We started from a 69-residue minibinder modelled against the dimerisation domain-containing alkyl sulfatase protein of a bacterium, with the binder's second helix lying across a largely helical patch.

The target, possibly one domain of the full protein: MEFYGTVAWEVRAIYENYAGWFDGNPSNLFPLSGNDRAARIIELAGGRDQVLLRARRAVVNKDFQWAAELTDYVLAIDGGNVEAKRLKATALMELGERQISAIARNYYLSAARYLLRELPAQ

The starting binder: GYEEAVRRYEAERARYRREVAELDAEIERLERESSDEAYQRLVIVRDQRDNAQANERLAEVKLALLRSQ

Modelled complex:
Amino acid sequence: MEFYGTVAWEVRAIYENYAGWFDGNPSNLFPLSGNDRAARIIELAGGRDQVLLRARRAVVNKDFQWAAELTDYVLAIDGGNVEAKRLKATALMELGERQISAIARNYYLSAARYLLRELPAQ
Amino acid sequence: GYEEAVRRYEAERARYRREVAELDAEIERLERESSDEAYQRLVIVRDQRDNAQANERLAEVKLALLRSQ
Repeated sequence: MEFYGTVAWEVRAIYENYAGWFDGNPSNLFPLSGNDRAARIIELAGGRDQVLLRARRAVVNKDFQWAAELTDYVLAIDGGNVEAKRLKATALMELGERQISAIARNYYLSAARYLLRELPAQ
Repeated sequence: GYEEAVRRYEAERARYRREVAELDAEIERLERESSDEAYQRLVIVRDQRDNAQANERLAEVKLALLRSQ
């Protein structure tokens, strides 16, 4: 093994492990971290409150996957955001109820329950 | 209204929680039996248990959402 083979081997192993999931777009080889991406999405949208507005609209429009993703952006930069947790829990509940698999339903519903345990009582 | 919804979801949660406990007990009995017939039964009972648990969790989520408003 050559002196530089360790680094090249690690890069090759990453590509080989990722190839089963890779859509062929180099932009997806080394994406931004979730927190970095969230901060940039928040900025593009005009701030946290605009993203929350869009998440509320997504729930109203039954666009639950989008609502879950929008609230994830908020939670990545503001992990204690009560409204984002409530909106995400609503979205996960609705997504879970659309699943045929009991395992998938339980995964969605458990995540929703966990989010709501972190909220202050009324 | 609100109080009726709370009572309804509490009753649902209690019902499914009992069902999960009953199915868990049946799973334990079947696992001890460890026969081919028990194995075939276990596939069905575990699925029933997972569905009952999902319904219990759904009631819990609905209660928590209702109380968070």

At one end of that helix, the backbones of D50 and A54 hydrogen-bonded to the target's N106, with the binder's N55 and R57 making polar contacts nearby. Further along, the binder's L58, V61, A64 and L65 covered a greasy strip that included the target's M93, L109 and L116, while binder E60 formed a salt bridge with target R113.

Each round mutated the best design so far, which I'll call the parent. Every structure and every effect on binding was computed, not measured.

## Round 1: L65I

The binder's L65 rested against the target's M93 and L116. Due to L65I, the predicted interaction was severely undermined, and no reliable pose emerged. Isoleucine matches leucine in size but branches closer to the backbone, so shape probably mattered here as well as greasiness.

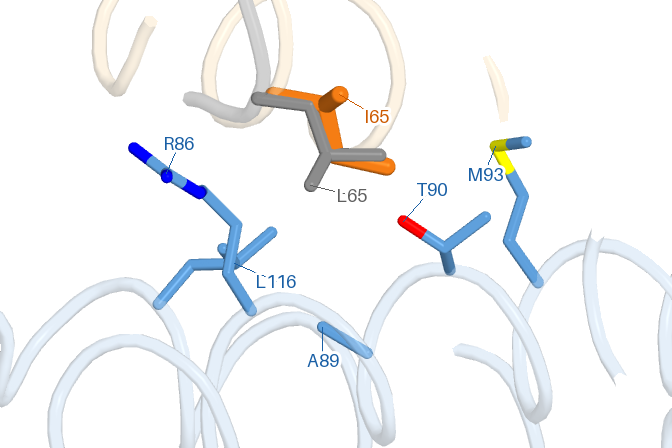
L65I beside the target's M93 and L116, with the old side chain gray, the new one orange and target residues blue. Only one of the repeated predictions is pictured each time, with dashes for its possible hydrogen bonds; the text counts only contacts that most of the models share.

## Round 2: R57H

R57 hydrogen-bonded to the target's N106 and S110, close to the positive charge of its R113. In terms of predicted binding, R57H made the binder superior to the parent, and it was carried forward. Histidine kept the bond to N106 and settled against the target's L109 and R113. That packing, perhaps with less charge repulsion, may explain the gain.

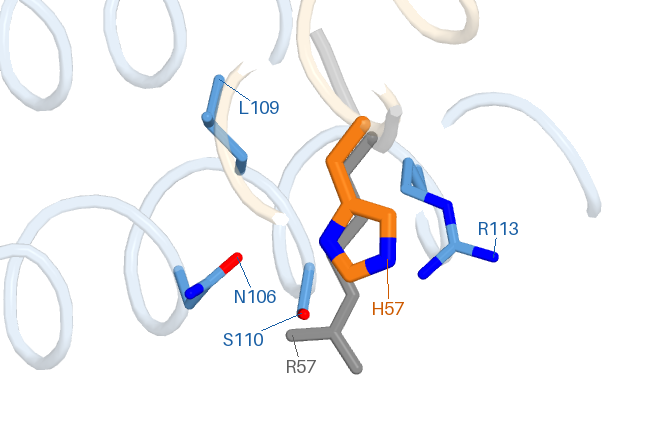
R57H among the target's N106, L109, S110 and R113.

## Round 3: N51W

N51 only grazed the target's A102 and R105. N51W was predicted to make a looser binder than the parent. The tryptophan lay against both residues and the target's I100, and the binder's tail picked up hydrogen bonds to target Q122. But binder N55 lost its bond to R105, suggesting that the bulky ring disturbed a useful polar arrangement.

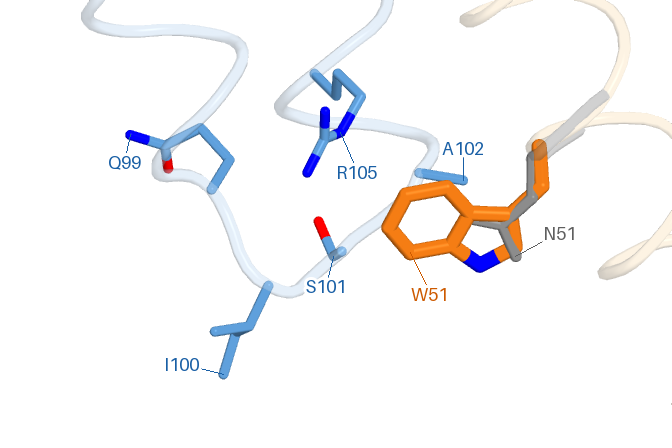
N51W near the target's I100, A102 and R105.

## Round 4: V61A

V61 nestled among the target's M93, A112 and R113. With V61A, the modelled interaction was badly weakened, and the binder could not be placed with confidence. Trimming valine to a methyl group presumably left a hollow in the hydrophobic contact.

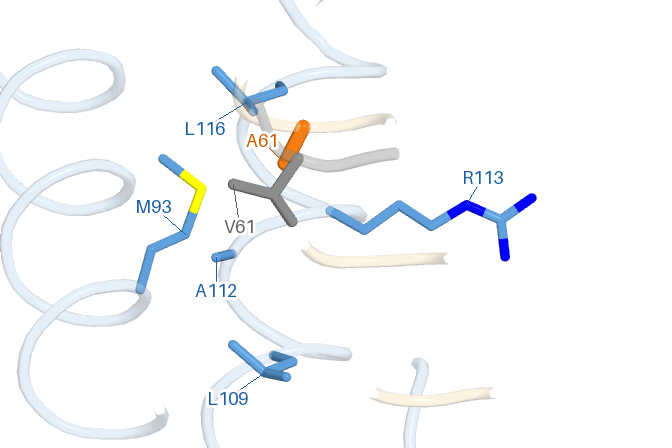
V61A facing the target's M93, A112 and R113.

## Round 5: V61T

Now take the same valine, against the same target residues, and make it threonine. For binding the target, V61T was predicted to be far inferior to the parent, with no dependable pose. Threonine keeps roughly valine's shape, so the likely cost was burying a hydroxyl on a nonpolar surface.

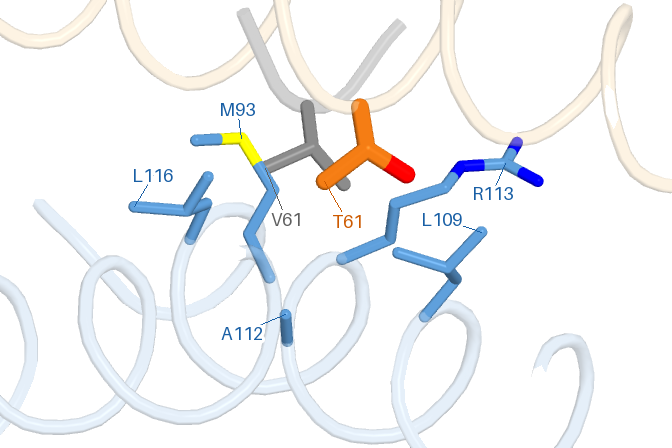
V61T with the target's M93, L109, A112 and R113.

## Round 6: H57F

H57 bonded to the target's N106 and leaned on its L109 and R113. H57F gave what was computed to be a much looser binder. Phenylalanine touched all of these and target S110, but could not hydrogen-bond, and the backbones of binder D50 and A54 also let go of N106. New contacts elsewhere, including a salt bridge from binder K62 to target E97, apparently could not compensate.

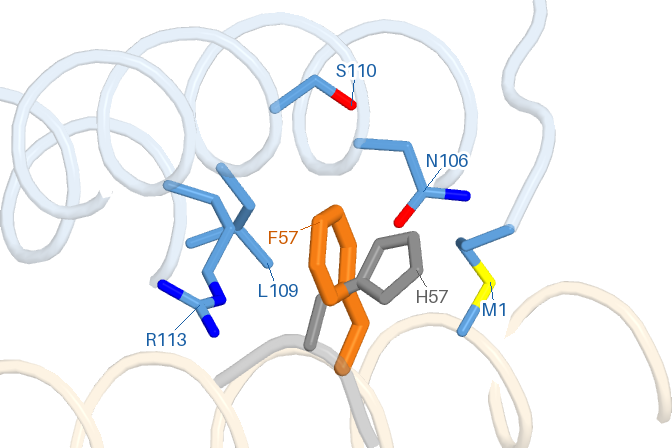
H57F beside the target's N106, L109, S110 and R113.

## Round 7: L58I

L58 lay across the target's M93, E97 and L109. Due to L58I, the predicted interaction was greatly undermined. There was no trustworthy pose to inspect, but branching next to the backbone may have kept the side chain from fitting where leucine had.

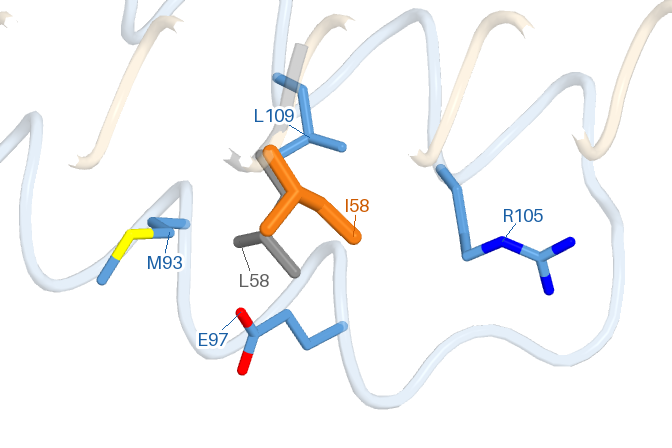
L58I near the target's M93, E97 and L109.

## Round 8: N51Q

Back at N51, which just brushed the target's A102 and R105, the replacement was glutamine. In modelled binding, N51Q was superior to the parent and took its place. The amide now hydrogen-bonded to the target's I100 backbone and to R105, while the side chain rested on A102. An extra methylene seems to have supplied the reach that asparagine lacked.

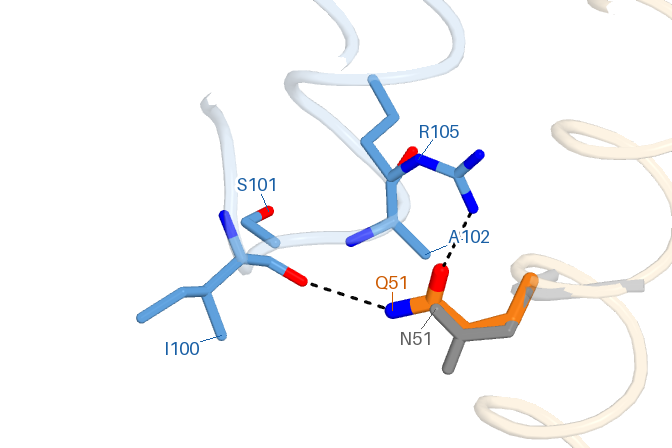
N51Q alongside the target's I100, A102 and R105.

## Round 9: H57K and A64L

Here two mutations came together. H57 bonded to the target's N106 and touched its L109 and R113, while binder A64 sat on target L116. H57K with A64L made a tighter binder in the prediction, and this became the parent.

Lysine hydrogen-bonded to the target's N106 and S110 and lay along N106, L109 and R113, despite the nearby like charge. Leucine stayed on L116, and binder A54 lost its backbone bond to N106. Lysine's flexible reach or leucine's larger surface could have helped, but neither mutation was tried alone.

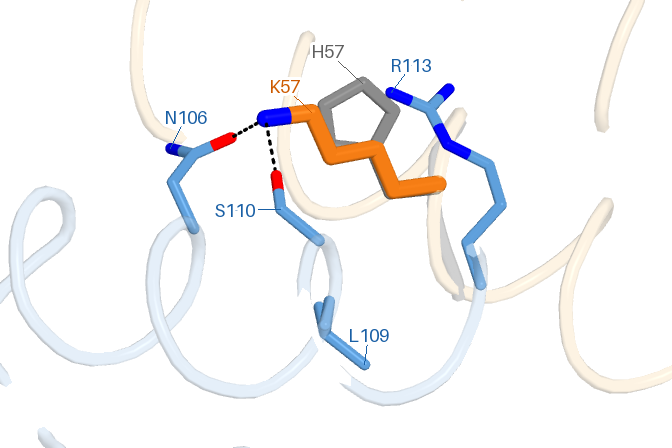
H57K among the target's N106, L109, S110 and R113.

## Round 10: A54V

The small A54 sat against the target's R105. Due to A54V, the computed interaction was weakened. Valine additionally touched the target's A102 and N106, yet N106 lost its bond to the binder's D50 backbone and its packing with binder K57. The added bulk probably nudged the helix out of position.

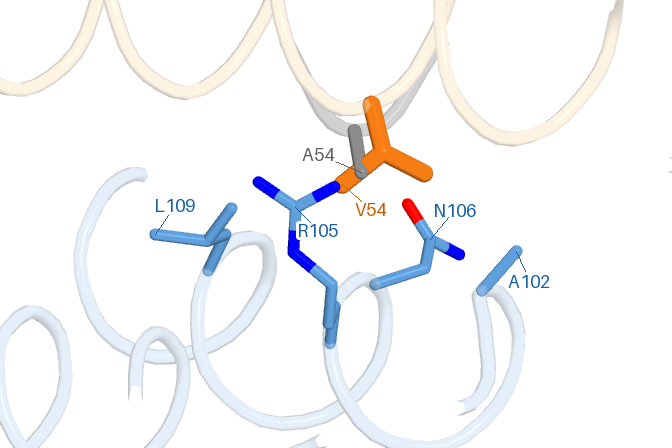
A54V facing the target's A102, R105 and N106.

## Round 11: N55D

N55 hydrogen-bonded to the target's R105. In terms of predicted binding, N55D left the design on par with the parent, so the asparagine stayed. Aspartate did form a salt bridge with R105, but the cost of stripping water from the charges may have cancelled their attraction.

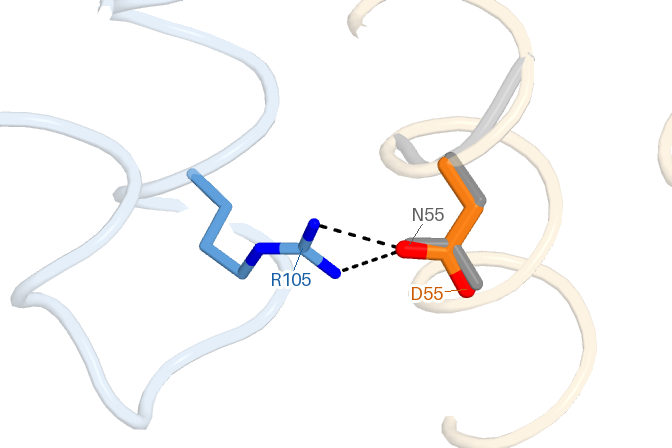
N55D next to the target's R105.

## Round 12: A54I

A54, still against the target's R105, next became isoleucine. A54I was predicted to make a far looser binder. Like valine, it reached the target's A102 and N106 at the expense of the binder's D50 backbone bond. This time binder Q51 also lost its hold on target I100 and A102, consistent with a bigger wedge between the surfaces.

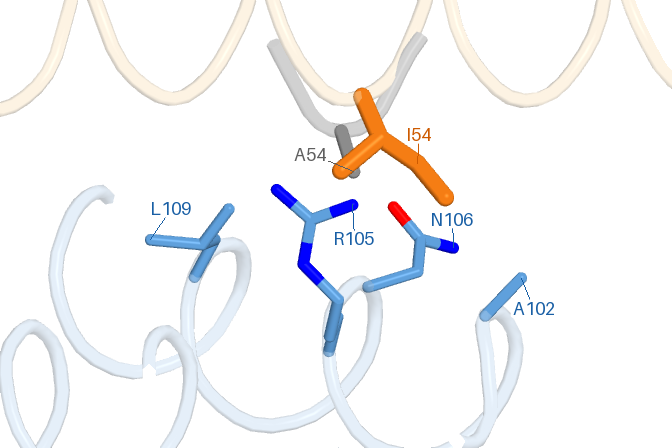
A54I with the target's A102, R105 and N106.

## Round 13: D50V

D50 held the target's N106 through its own backbone. With D50V, the modelled interaction was undermined. That bond survived, and valine added contacts with the target's A102 and I103, but the neighbouring binder Q51 lost its hydrogen bonds to target I100 and R105. The new packing was apparently a poor trade.

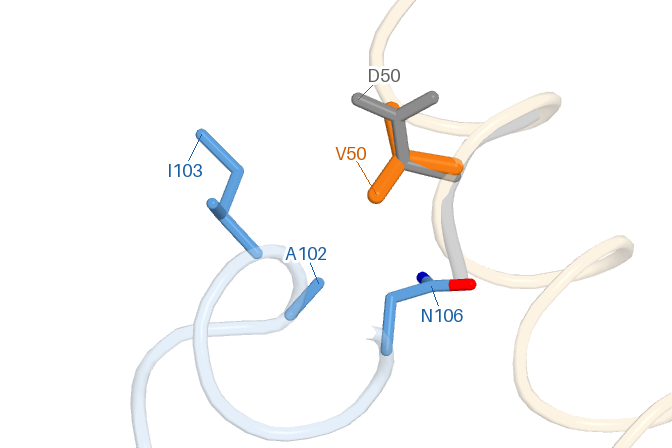
D50V near the target's A102, I103 and N106.

## Round 14: L65K

We returned to L65, on the target's M93 and L116. L65K made the binder far inferior to the parent in predicted binding, and no convincing pose was found. A charged tip probably suited this greasy patch poorly and, like isoleucine, lysine lacks leucine's shape.

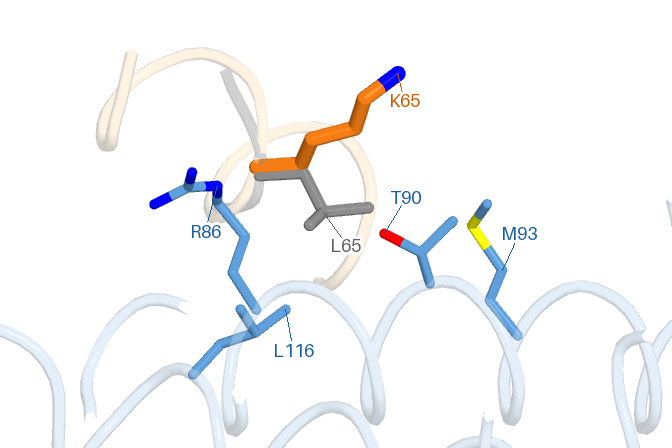
L65K laid onto the parent's pose, beside the target's M93 and L116.

## Round 15: A54R

What about arginine in place of A54, opposite the target's R105? A54R was computed to give a much looser binder. It touched the target's A102 and N106 and brought a positive charge close to R105. The binder's D50 and Q51 lost the same contacts as with isoleucine, so crowding was the likely common cause, perhaps compounded here by repulsion.

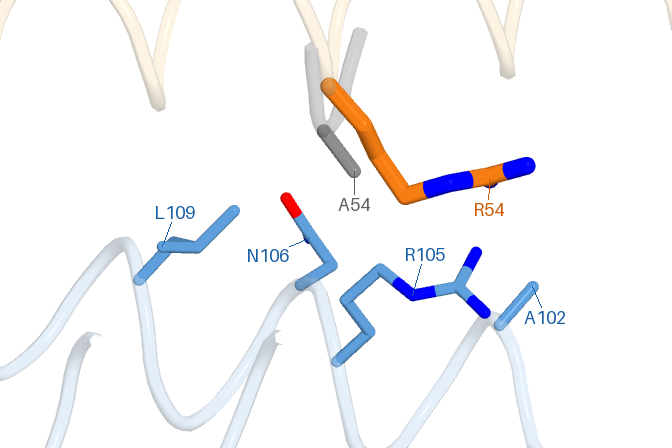
A54R facing the target's A102, R105 and N106.

## Round 16: D50N

D50, with its backbone bond to the target's N106, was swapped for its neutral amide. Under D50N, the predicted interaction was essentially undisturbed, and the parent stood. The bond persisted, as one might expect of a backbone contact. New contacts elsewhere, including a hydrogen bond from binder S68 to target R86, brought no evident benefit.

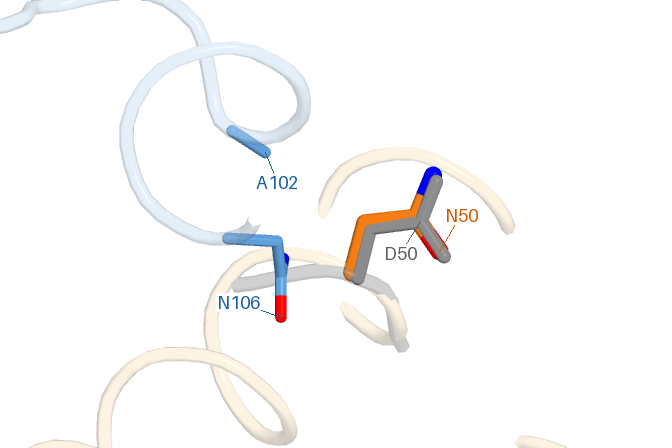
D50N beside the target's A102 and N106.

## Round 17: D50E and L58V

D50 bonded to the target's N106, while binder L58 covered target M93, E97 and L109. In modelled binding, D50E with L58V was far inferior to the parent. Glutamate added a side-chain bond to N106, but the shorter valine no longer reached M93, which binder K62 now touched. After L58I, I'd suspect the valine, though this pair could not settle the matter.

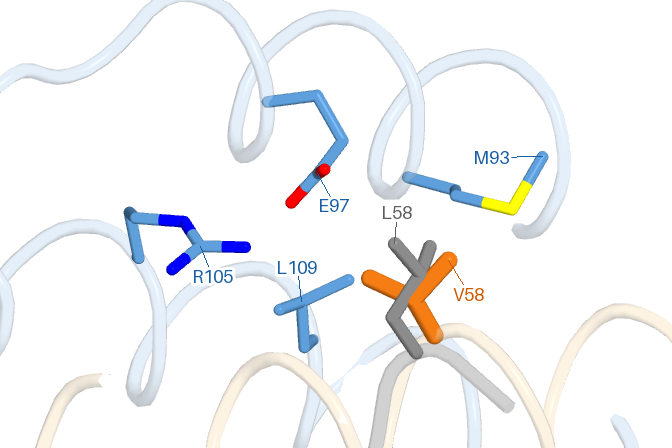
L58V with the target's M93, E97 and L109.

## Round 18: V61L

V61, tucked against the target's M93, A112 and R113, grew to leucine. V61L made a much looser binder in the prediction. Leucine kept those partners and added the target's L109 and L116, while binder K57 stopped packing against target N106. The contacts don't readily explain so large a drop, although the space may simply have been valine-sized.

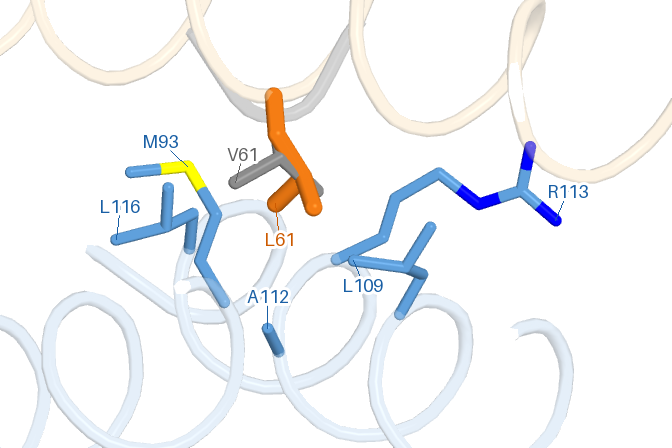
V61L among the target's M93, L109, A112, R113 and L116.

## Round 19: L64A and L65K

Both leucines touched the target's L116, and L65 also met its M93. Due to L64A and L65K together, the predicted interaction was severely undermined, leaving no credible pose. L65K had done that alone, so we learned little about position 64.

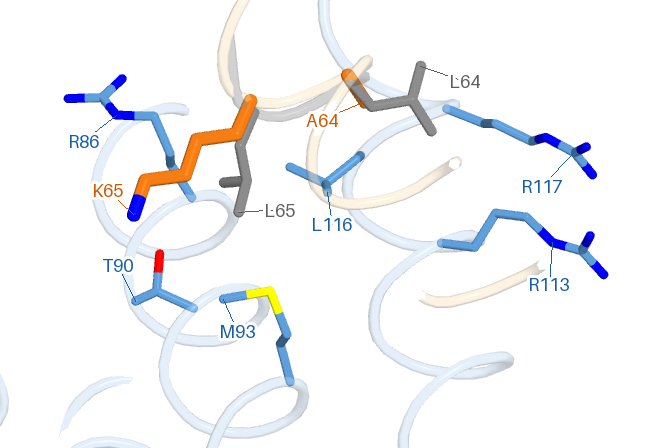
L64A and L65K laid onto the parent's pose, near the target's M93, R113 and L116.

## What the target wanted

The best design was the one from round 9, differing from the start by N51Q, R57K (by way of histidine) and A64L. It was predicted to bind far better than the starting design, with a confidently modelled interface.

Its sequence: GYEEAVRRYEAERARYRREVAELDAEIERLERESSDEAYQRLVIVRDQRDQAQANEKLAEVKLLLLRSQ

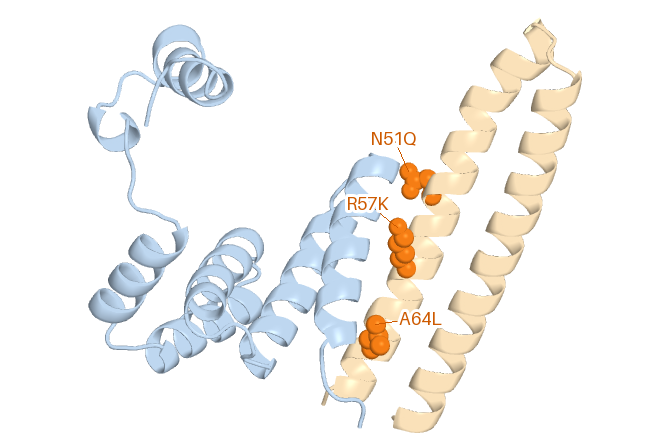
The whole final complex, with the target pale blue, the binder pale orange and the side chains changed by N51Q, R57K and A64L as orange spheres.

So what should you take away? The predictions favored a closely fitted hydrophobic face, with the binder's L58, V61 and L65 against the target's M93, L109, A112 and L116. Every variant that altered those binder positions fared far worse, even with similar side chains. Beside them, binder L64 rested on target L116, though its own contribution was never isolated. Binder E60, never mutated, formed salt bridges with target R113 and R117.

At the polar end, the predictions favored glutamine at binder position 51, long enough to bond to the target's I100 backbone and R105. Position 57 did best with a side chain that could both pack on target L109 and hydrogen-bond to N106, as histidine and lysine did. Position 54 needed to stay small, while 50 and 55 accepted either aspartate or asparagine.

The things to avoid were bulk at 54, large nonpolar rings at 51 or 57, and polarity or altered shape at 58, 61 and 65. Above all, the models gave little reward for touching more of the target when that cost hydrogen bonds already in place.